Target: NAD(P)H dehydrogenase (quinone) from Pseudomonadota.

Target sequence: MKSSKTLVIVTHPDIHKSIINKRWLQELQKNPELVTIHQLHEQYPDGKIDVAAEQKLLLEHDTIILQFPLYWFSTPPLLKQWQDEVLTHGFAYGRGTEKLAGKRIGAAVSAGIKEVDYRKSGRYHYTLEELLRPLRVTIEYISAEYLPAFACYGIESGISEEELDANAAQYLQYIRDLTPASCDIAD

Starting minibinder: MSEEDKLWEMRKEGLIIFRGEVDRFPLAKQREYKRRFYRALRRVVESEGKDKKALKEFLKVVKMVQ

The predicted pose of the binder on its target:
């Protein structure tokens, strides 16, 4: 059975203490017609992933967004475990078994460091997309389409309620723009 | 080689060509070609090659980027 909703896989080890990821989750929860929300830490508090259930969920969606905070320039550990355990030979890759081929997969990332510091000419001399390159390679290796990431930067510098609300609205619009309602294959 | 093997190899060859060539186009064309390519690929996979319109579109986009 195929869903037209975007699957949002949320990976935050303590979502209730998150400013950005909590606000994003709240915004998605107001729009159940648009998204299927899947919280990895809520579903697997002991870290024991049900691989068959995750694979079934992936098969049911054409568009998947991985939502997470940037921890040490990468994903939280449970999302890496999920990739290692769920994207198996004979399902995600391997001869005649690329079940995720043609799906659209991207990331929604909160980062503590300001965007200006992630530029090539900035303090750190690398961009967020460069840091996400291993994720992009993984998505492309399983023959899926890598979607440009959505980001909220600068959490460590503070964010006003107005900025937070504006960013959450932008996130929702990003999700809406992923829906290809008018793009069928031409007859 | 079986018909299933031929379909799979054709699909993989097209994917290799597409990923190797698409980035040289202007961004607007990259977005158009990626949308068409991956949607067609998804339909070919889901139909096990029986959606012939999707298969034709897949091959067409591969040719357009060559």

Every structure and every effect on binding here is a computational prediction, not a measurement.

## Design 1

Q: Is the W8->D variant predicted to be a stronger or weaker binder than the starting design?

A: Much weaker. W8, in the binder's first helix, rests against target loop residues R95 and G96, and the variant has no reliable placement. Aspartate probably cannot replace the ring's broad surface, and it brings negative charge near target E98.

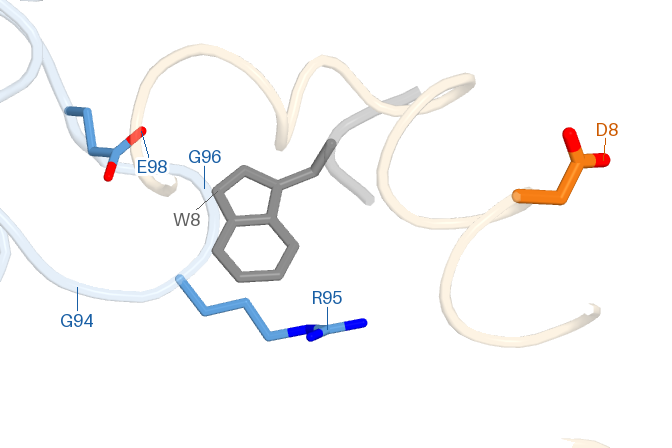
W8->D overlaid on the earlier pose near target G94, R95, G96 and E98, with the old side chain gray, the new one orange and target residues blue. These views use one predicted model apiece and draw its polar contacts as dashes; the text goes by what most predictions agree on, which may be fewer bonds.

## Design 2

Q: Do K12->M and R19->M together improve predicted binding?

A: No, they are a regression. In helix 1, K12 forms a salt bridge with target E98, while R19 lies against target E140 and hydrogen-bonds to its backbone. Methionine can supply neither polar bond, and the pose becomes uncertain. Either edit could be responsible.

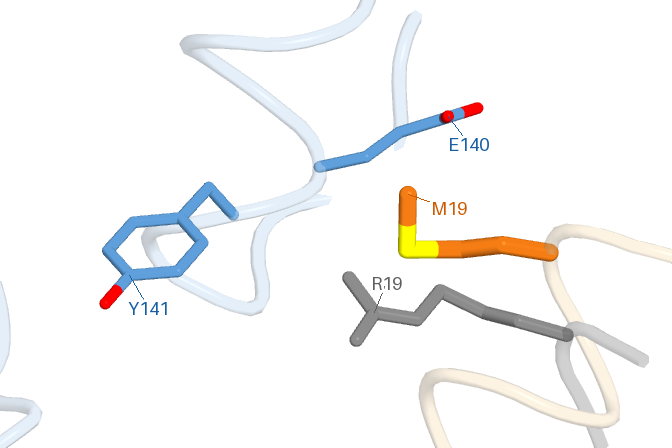
R19->M beside target E140 and Y141.

## Design 3

Q: Compared with the running best, does the version with Y38->H and A54->K have better predicted binding?

A: No, it declines sharply, with no dependable pose. Y38 in helix 2 covers target G102, A144 and E145, whereas A54 in helix 3 only grazes target I185. Histidine's smaller ring may cover too little, though the lysine could also contribute.

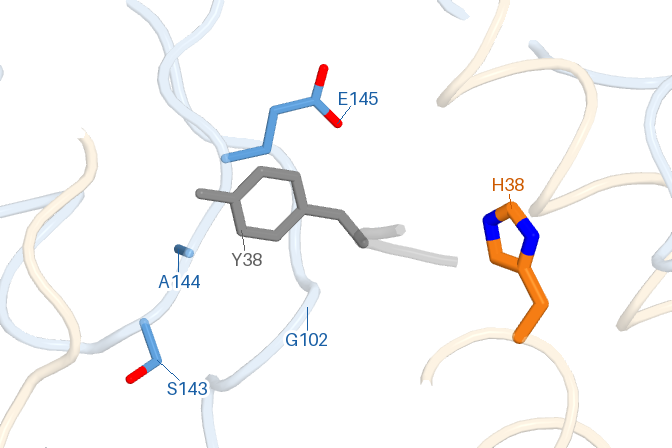
Y38->H overlaid on the earlier pose near target G102, S143, A144 and E145.

## Design 4

Q: Are Y38->N and E46->I expected to weaken or strengthen the binder's grip?

A: They weaken it. Helix 2 gives up both the Y38 ring and the charge of E46, which pairs with target K2 but also sits near the like-charged target D62. The binder's position is no longer clear, and the edits' effects cannot be separated.

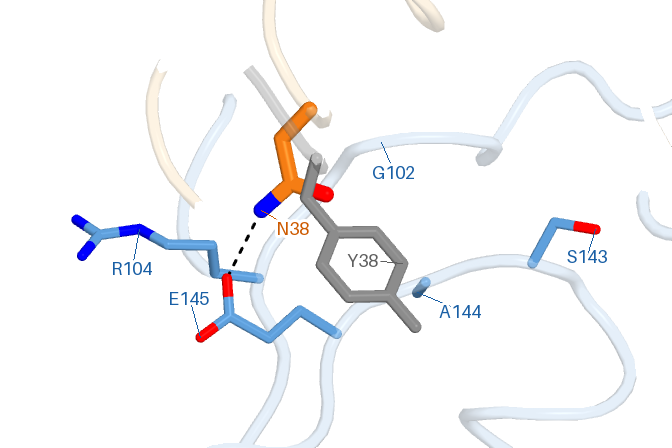
Y38->N near target G102, R104, S143, A144 and E145.

## Design 5

Q: Is the variant with K12->Q and E13->R modelled as stronger or weaker than the running best?

A: Much weaker, and it cannot be placed with confidence. Glutamine removes the charge that pairs K12 with target E98. Neighboring E13 has no lasting target contact, but arginine reverses its charge. The contacts do not reveal which edit matters.

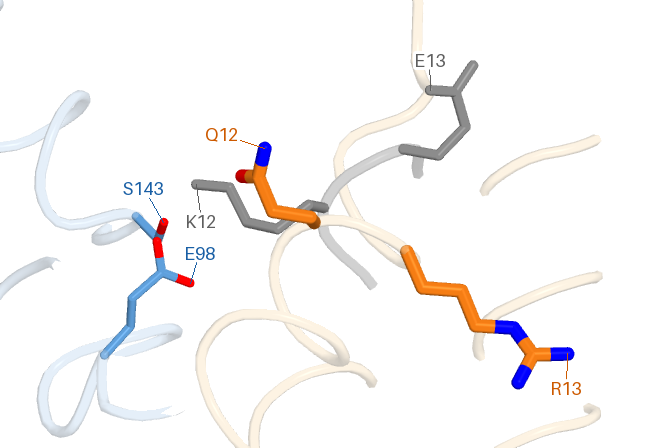
K12->Q and E13->R overlaid on the earlier pose near target E98 and S143.

## Design 6

Q: Does combining R11->Q with L41->N improve computed binding?

A: No, it is a large regression. R11 in helix 1 forms a salt bridge with target E98, and L41 in helix 2 nestles against target A101 and G102. Losing the charge, making a hydrophobic contact polar, or both may explain why no clear pose emerges.

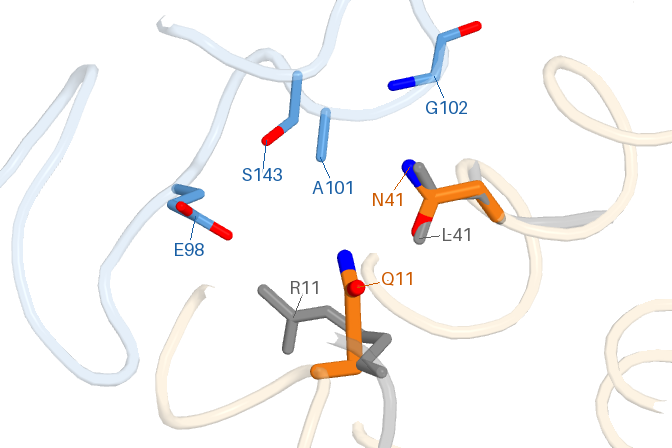
R11->Q and L41->N overlaid on the earlier pose near target E98, A101, G102 and S143.

## Design 7

Q: Does predicted binding improve on the running best with W8->A and A54->E?

A: No, it falls steeply, and the docking is uncertain. Alanine strips away the ring that covers target R95 and G96, while glutamate adds charge at the fringe near target I185. The lost ring is the likelier cause, given design 1, but is not isolated here.

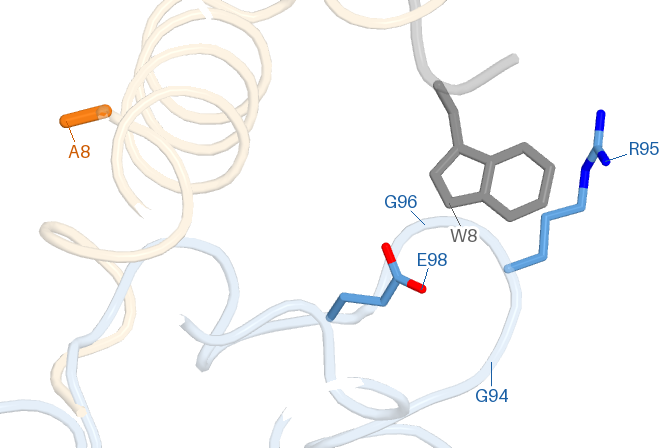
W8->A overlaid on the earlier pose near target G94, R95, G96 and E98.

## Design 8

Q: Does R42->T weaken or strengthen the modelled grip?

A: It weakens it, leaving the pose in doubt. R42 reaches from helix 2 to target G102, close to the positive target K2. Threonine removes that possible repulsion, but it is probably too short to keep the contact and is less suited to a helix.

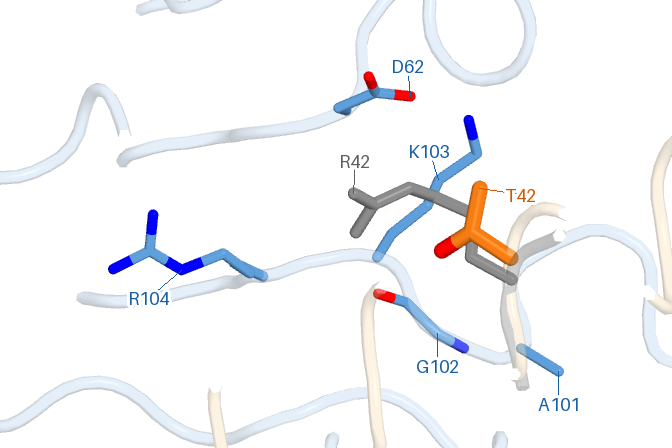
R42->T near target D62, A101, G102, K103 and R104.

## Design 9

Q: Is the Y38->N variant predicted to be stronger or weaker than the running best?

A: Much weaker, with no trustworthy placement. This edit alone is enough to do harm, suggesting that target G102, A144 and E145 need the cover of a large ring. The contacts do not explain why the drop is milder in design 4, which also has E46->I.

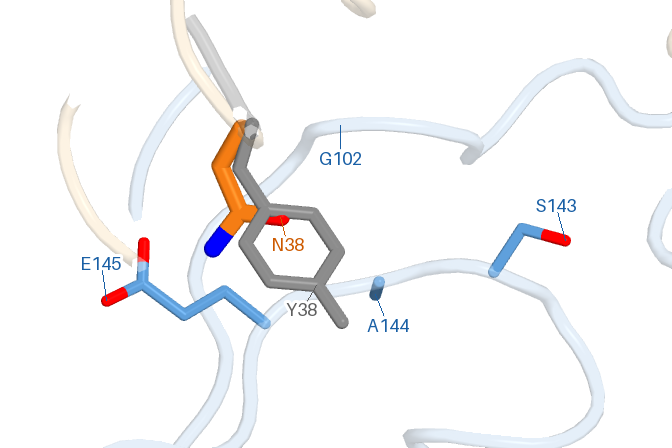
Y38->N overlaid on the earlier pose near target G102, S143, A144 and E145.

## Design 10

Q: Are L15->V and L41->G together an improvement in expected binding?

A: No, a large regression. Valine shortens the helix 1 side chain lying against target S143. Glycine removes the one against target A101 and G102 and may loosen helix 2. Either change could account for the unresolved pose.

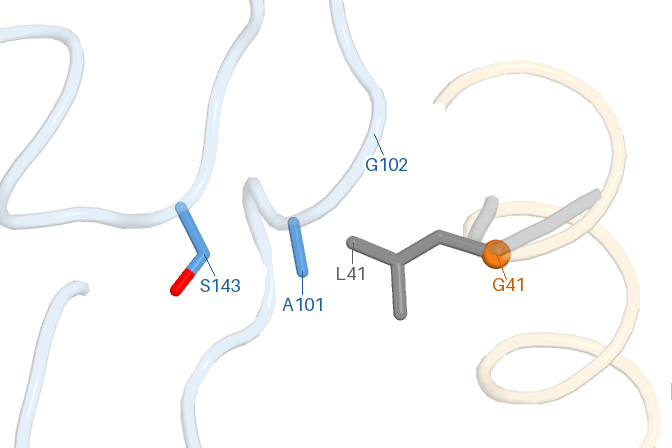
L41->G overlaid on the earlier pose near target A101, G102 and S143.

## Design 11

Q: Against the running best, does the E57->P version show improved binding in the prediction?

A: No, binding declines sharply, and no convincing pose appears. E57 leans on target I185 from helix 3. Proline lacks a backbone NH for helical hydrogen bonding, so the harm may come from a distorted helix as much as from the lost contact.

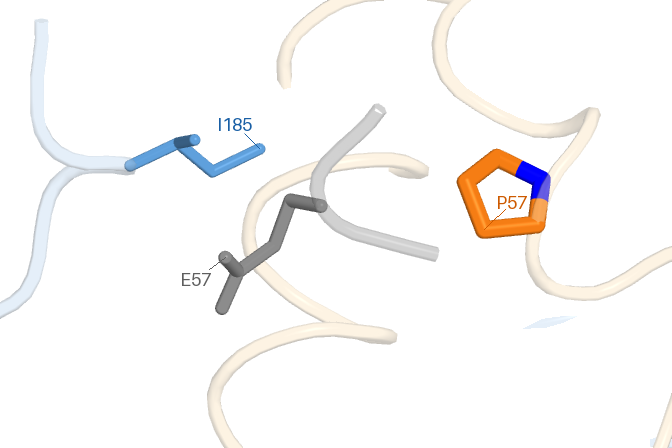
E57->P overlaid on the earlier pose near target I185.

## Design 12

Q: Are K12->Q and G20->S predicted to weaken or strengthen the grip?

A: They strengthen it, and both enter the running best. Q12 loses the salt bridge and only brushes target E98 and S143, while binder W8 gains a hydrogen bond to E98. Position 20 has no lasting target contact before or after, though serine may steady helix 1. Since K12->Q also appears in design 5, its accompanying edit seems to matter.

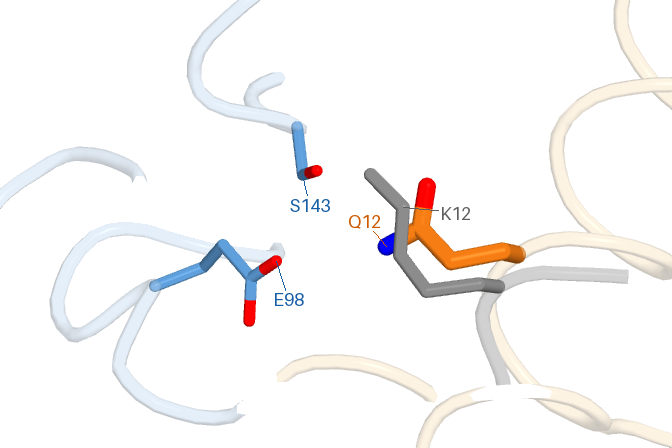
K12->Q beside target E98 and S143.

## Design 13

Q: Is the variant with W8->Y and R35->D computed to be stronger or weaker than the running best?

A: Much stronger, and both edits are kept. Y8 loses tryptophan's hydrogen bond but lies against target R95, G96 and E98, and binder Q12 gains a hydrogen bond to target S143. In helix 2, R35 skims target P180, whereas D35 makes no lasting contact. Tyrosine may fit the loop better, but neither edit can take sole credit.

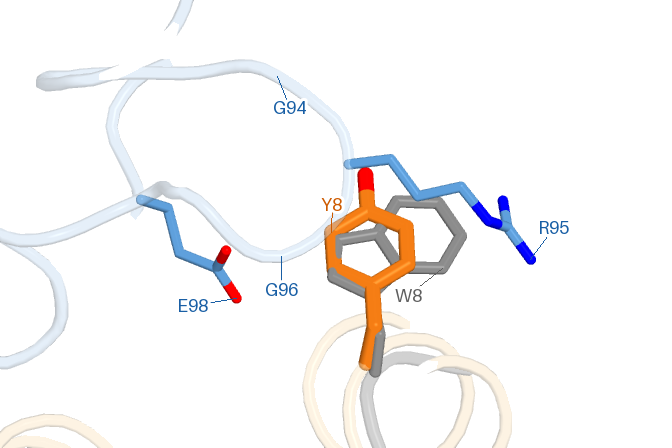
W8->Y near target G94, R95, G96 and E98.

## Design 14

Q: Does E46->S represent an improvement in predicted binding?

A: No, a regression. Serine loses the salt bridge to target K2, and binder Y38 slips off target A144. The bridge appears to be worth more than relief from the like charge of target D62.

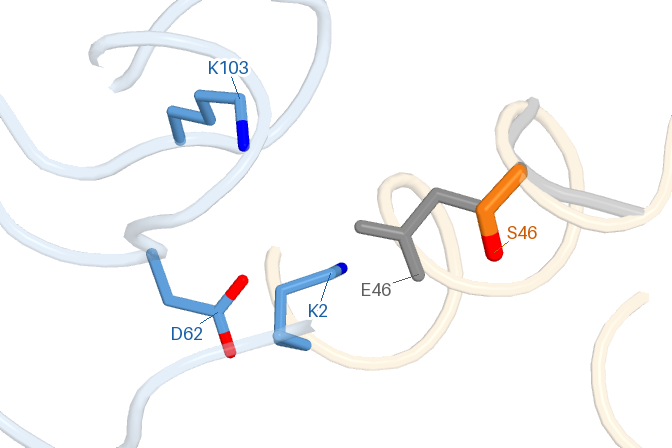
E46->S near target K2, D62 and K103.

## Design 15

Q: Compared with the running best, does the D23->K version have improved binding as modelled?

A: Yes, binding improves, and the edit is carried forward. Neither side chain at this helix 1 position steadily touches the target, so contacts do not explain the gain. An effect on helix stability or overall charge is possible.

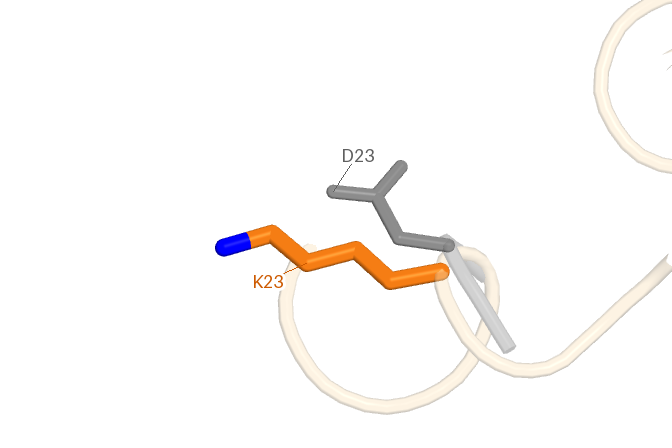
D23->K, with no target residue close enough to be drawn.

## Design 16

Q: Do Y8->L and R43->I weaken or strengthen the expected grip?

A: They weaken it greatly. L8 still meets target R95 and G96 but no longer E98, and binder Q12 loses its hydrogen bond to target S143. In helix 2, I43 keeps the contact with target I185, and R39 gains a hydrogen bond to the backbone of target C183. The losses point toward the missing ring, although R43->I may share the blame.

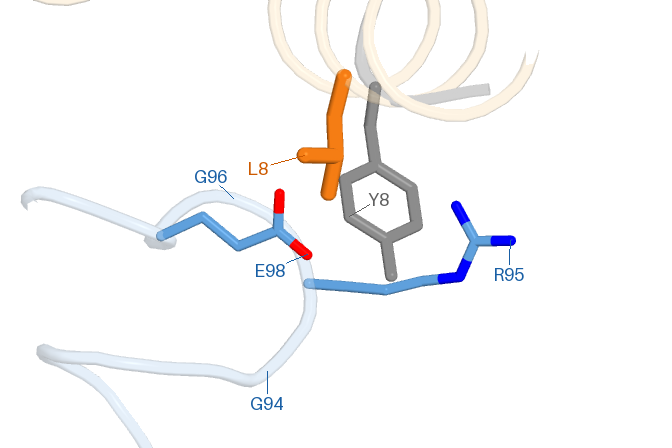
Y8->L near target G94, R95, G96 and E98.

## Design 17

Q: Is the variant with K34->N and R42->K predicted to be stronger or weaker than the running best?

A: Much weaker. Position 34 in helix 2 only grazes target E145 either way. In the running best, R42 touches target D62, G102 and K103, with a salt bridge to D62 and a hydrogen bond to the G102 backbone. Lysine keeps the bridge but loses that hydrogen bond and the K103 contact, and sits near the like-charged target K2. Binder V45 also shifts from target K99 to A101. Arginine's broad, bond-donating tip probably matters, though the edit is not isolated.

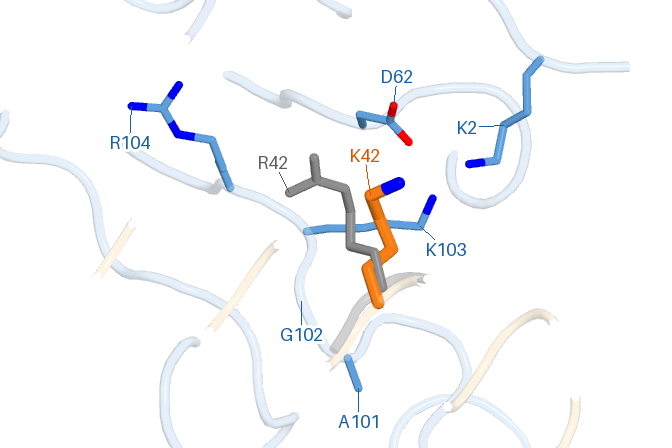
R42->K near target K2, D62, A101, G102, K103 and R104.

## The best design

Design 15 is best overall, carrying W8->Y, K12->Q, G20->S, D23->K and R35->D. Its interface is modelled with confidence, and it is predicted to bind far better than the start.

Final sequence: MSEEDKLYEMRQEGLIIFRSEVKRFPLAKQREYKDRFYRALRRVVESEGKDKKALKEFLKVVKMVQ

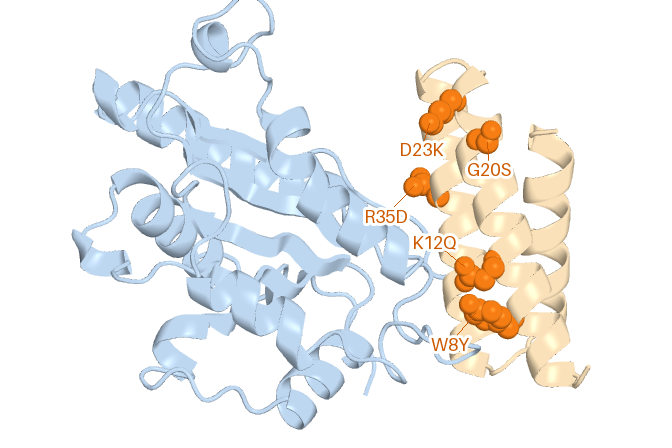
The final complex, with the target pale blue, the binder pale orange and side chains that differ from the start as orange spheres.

## What this target wants

Along binder helix 1, the predictions favor an aromatic ring at position 8 against target R95, G96 and E98, with tyrosine in the best design. Acidic D5 and E9 pair with target R95, and basic R11 pairs with E98. Neutral Q12 and hydrophobic L15 meet target S143, while R19 hydrogen-bonds to the backbone of target E140 and A144. None of these supporting residues is tested alone.

Along helix 2, the predictions favor tyrosine at 38 and leucine at 41 around target G102, arginine at 42 for target D62 and the G102 backbone, and glutamate at 46 for target K2. Binder V45 touches target K99. Binder R39, R43 and E57 gather around target I185, and K53 pairs with target D187.

The predictions disfavor non-aromatic residues at 8, smaller side chains at 38, 42 and 46, and proline at 57. Polar or missing side chains at 41 also fare badly, though only in paired edits. Positions away from the interface can matter too, as K23 shows.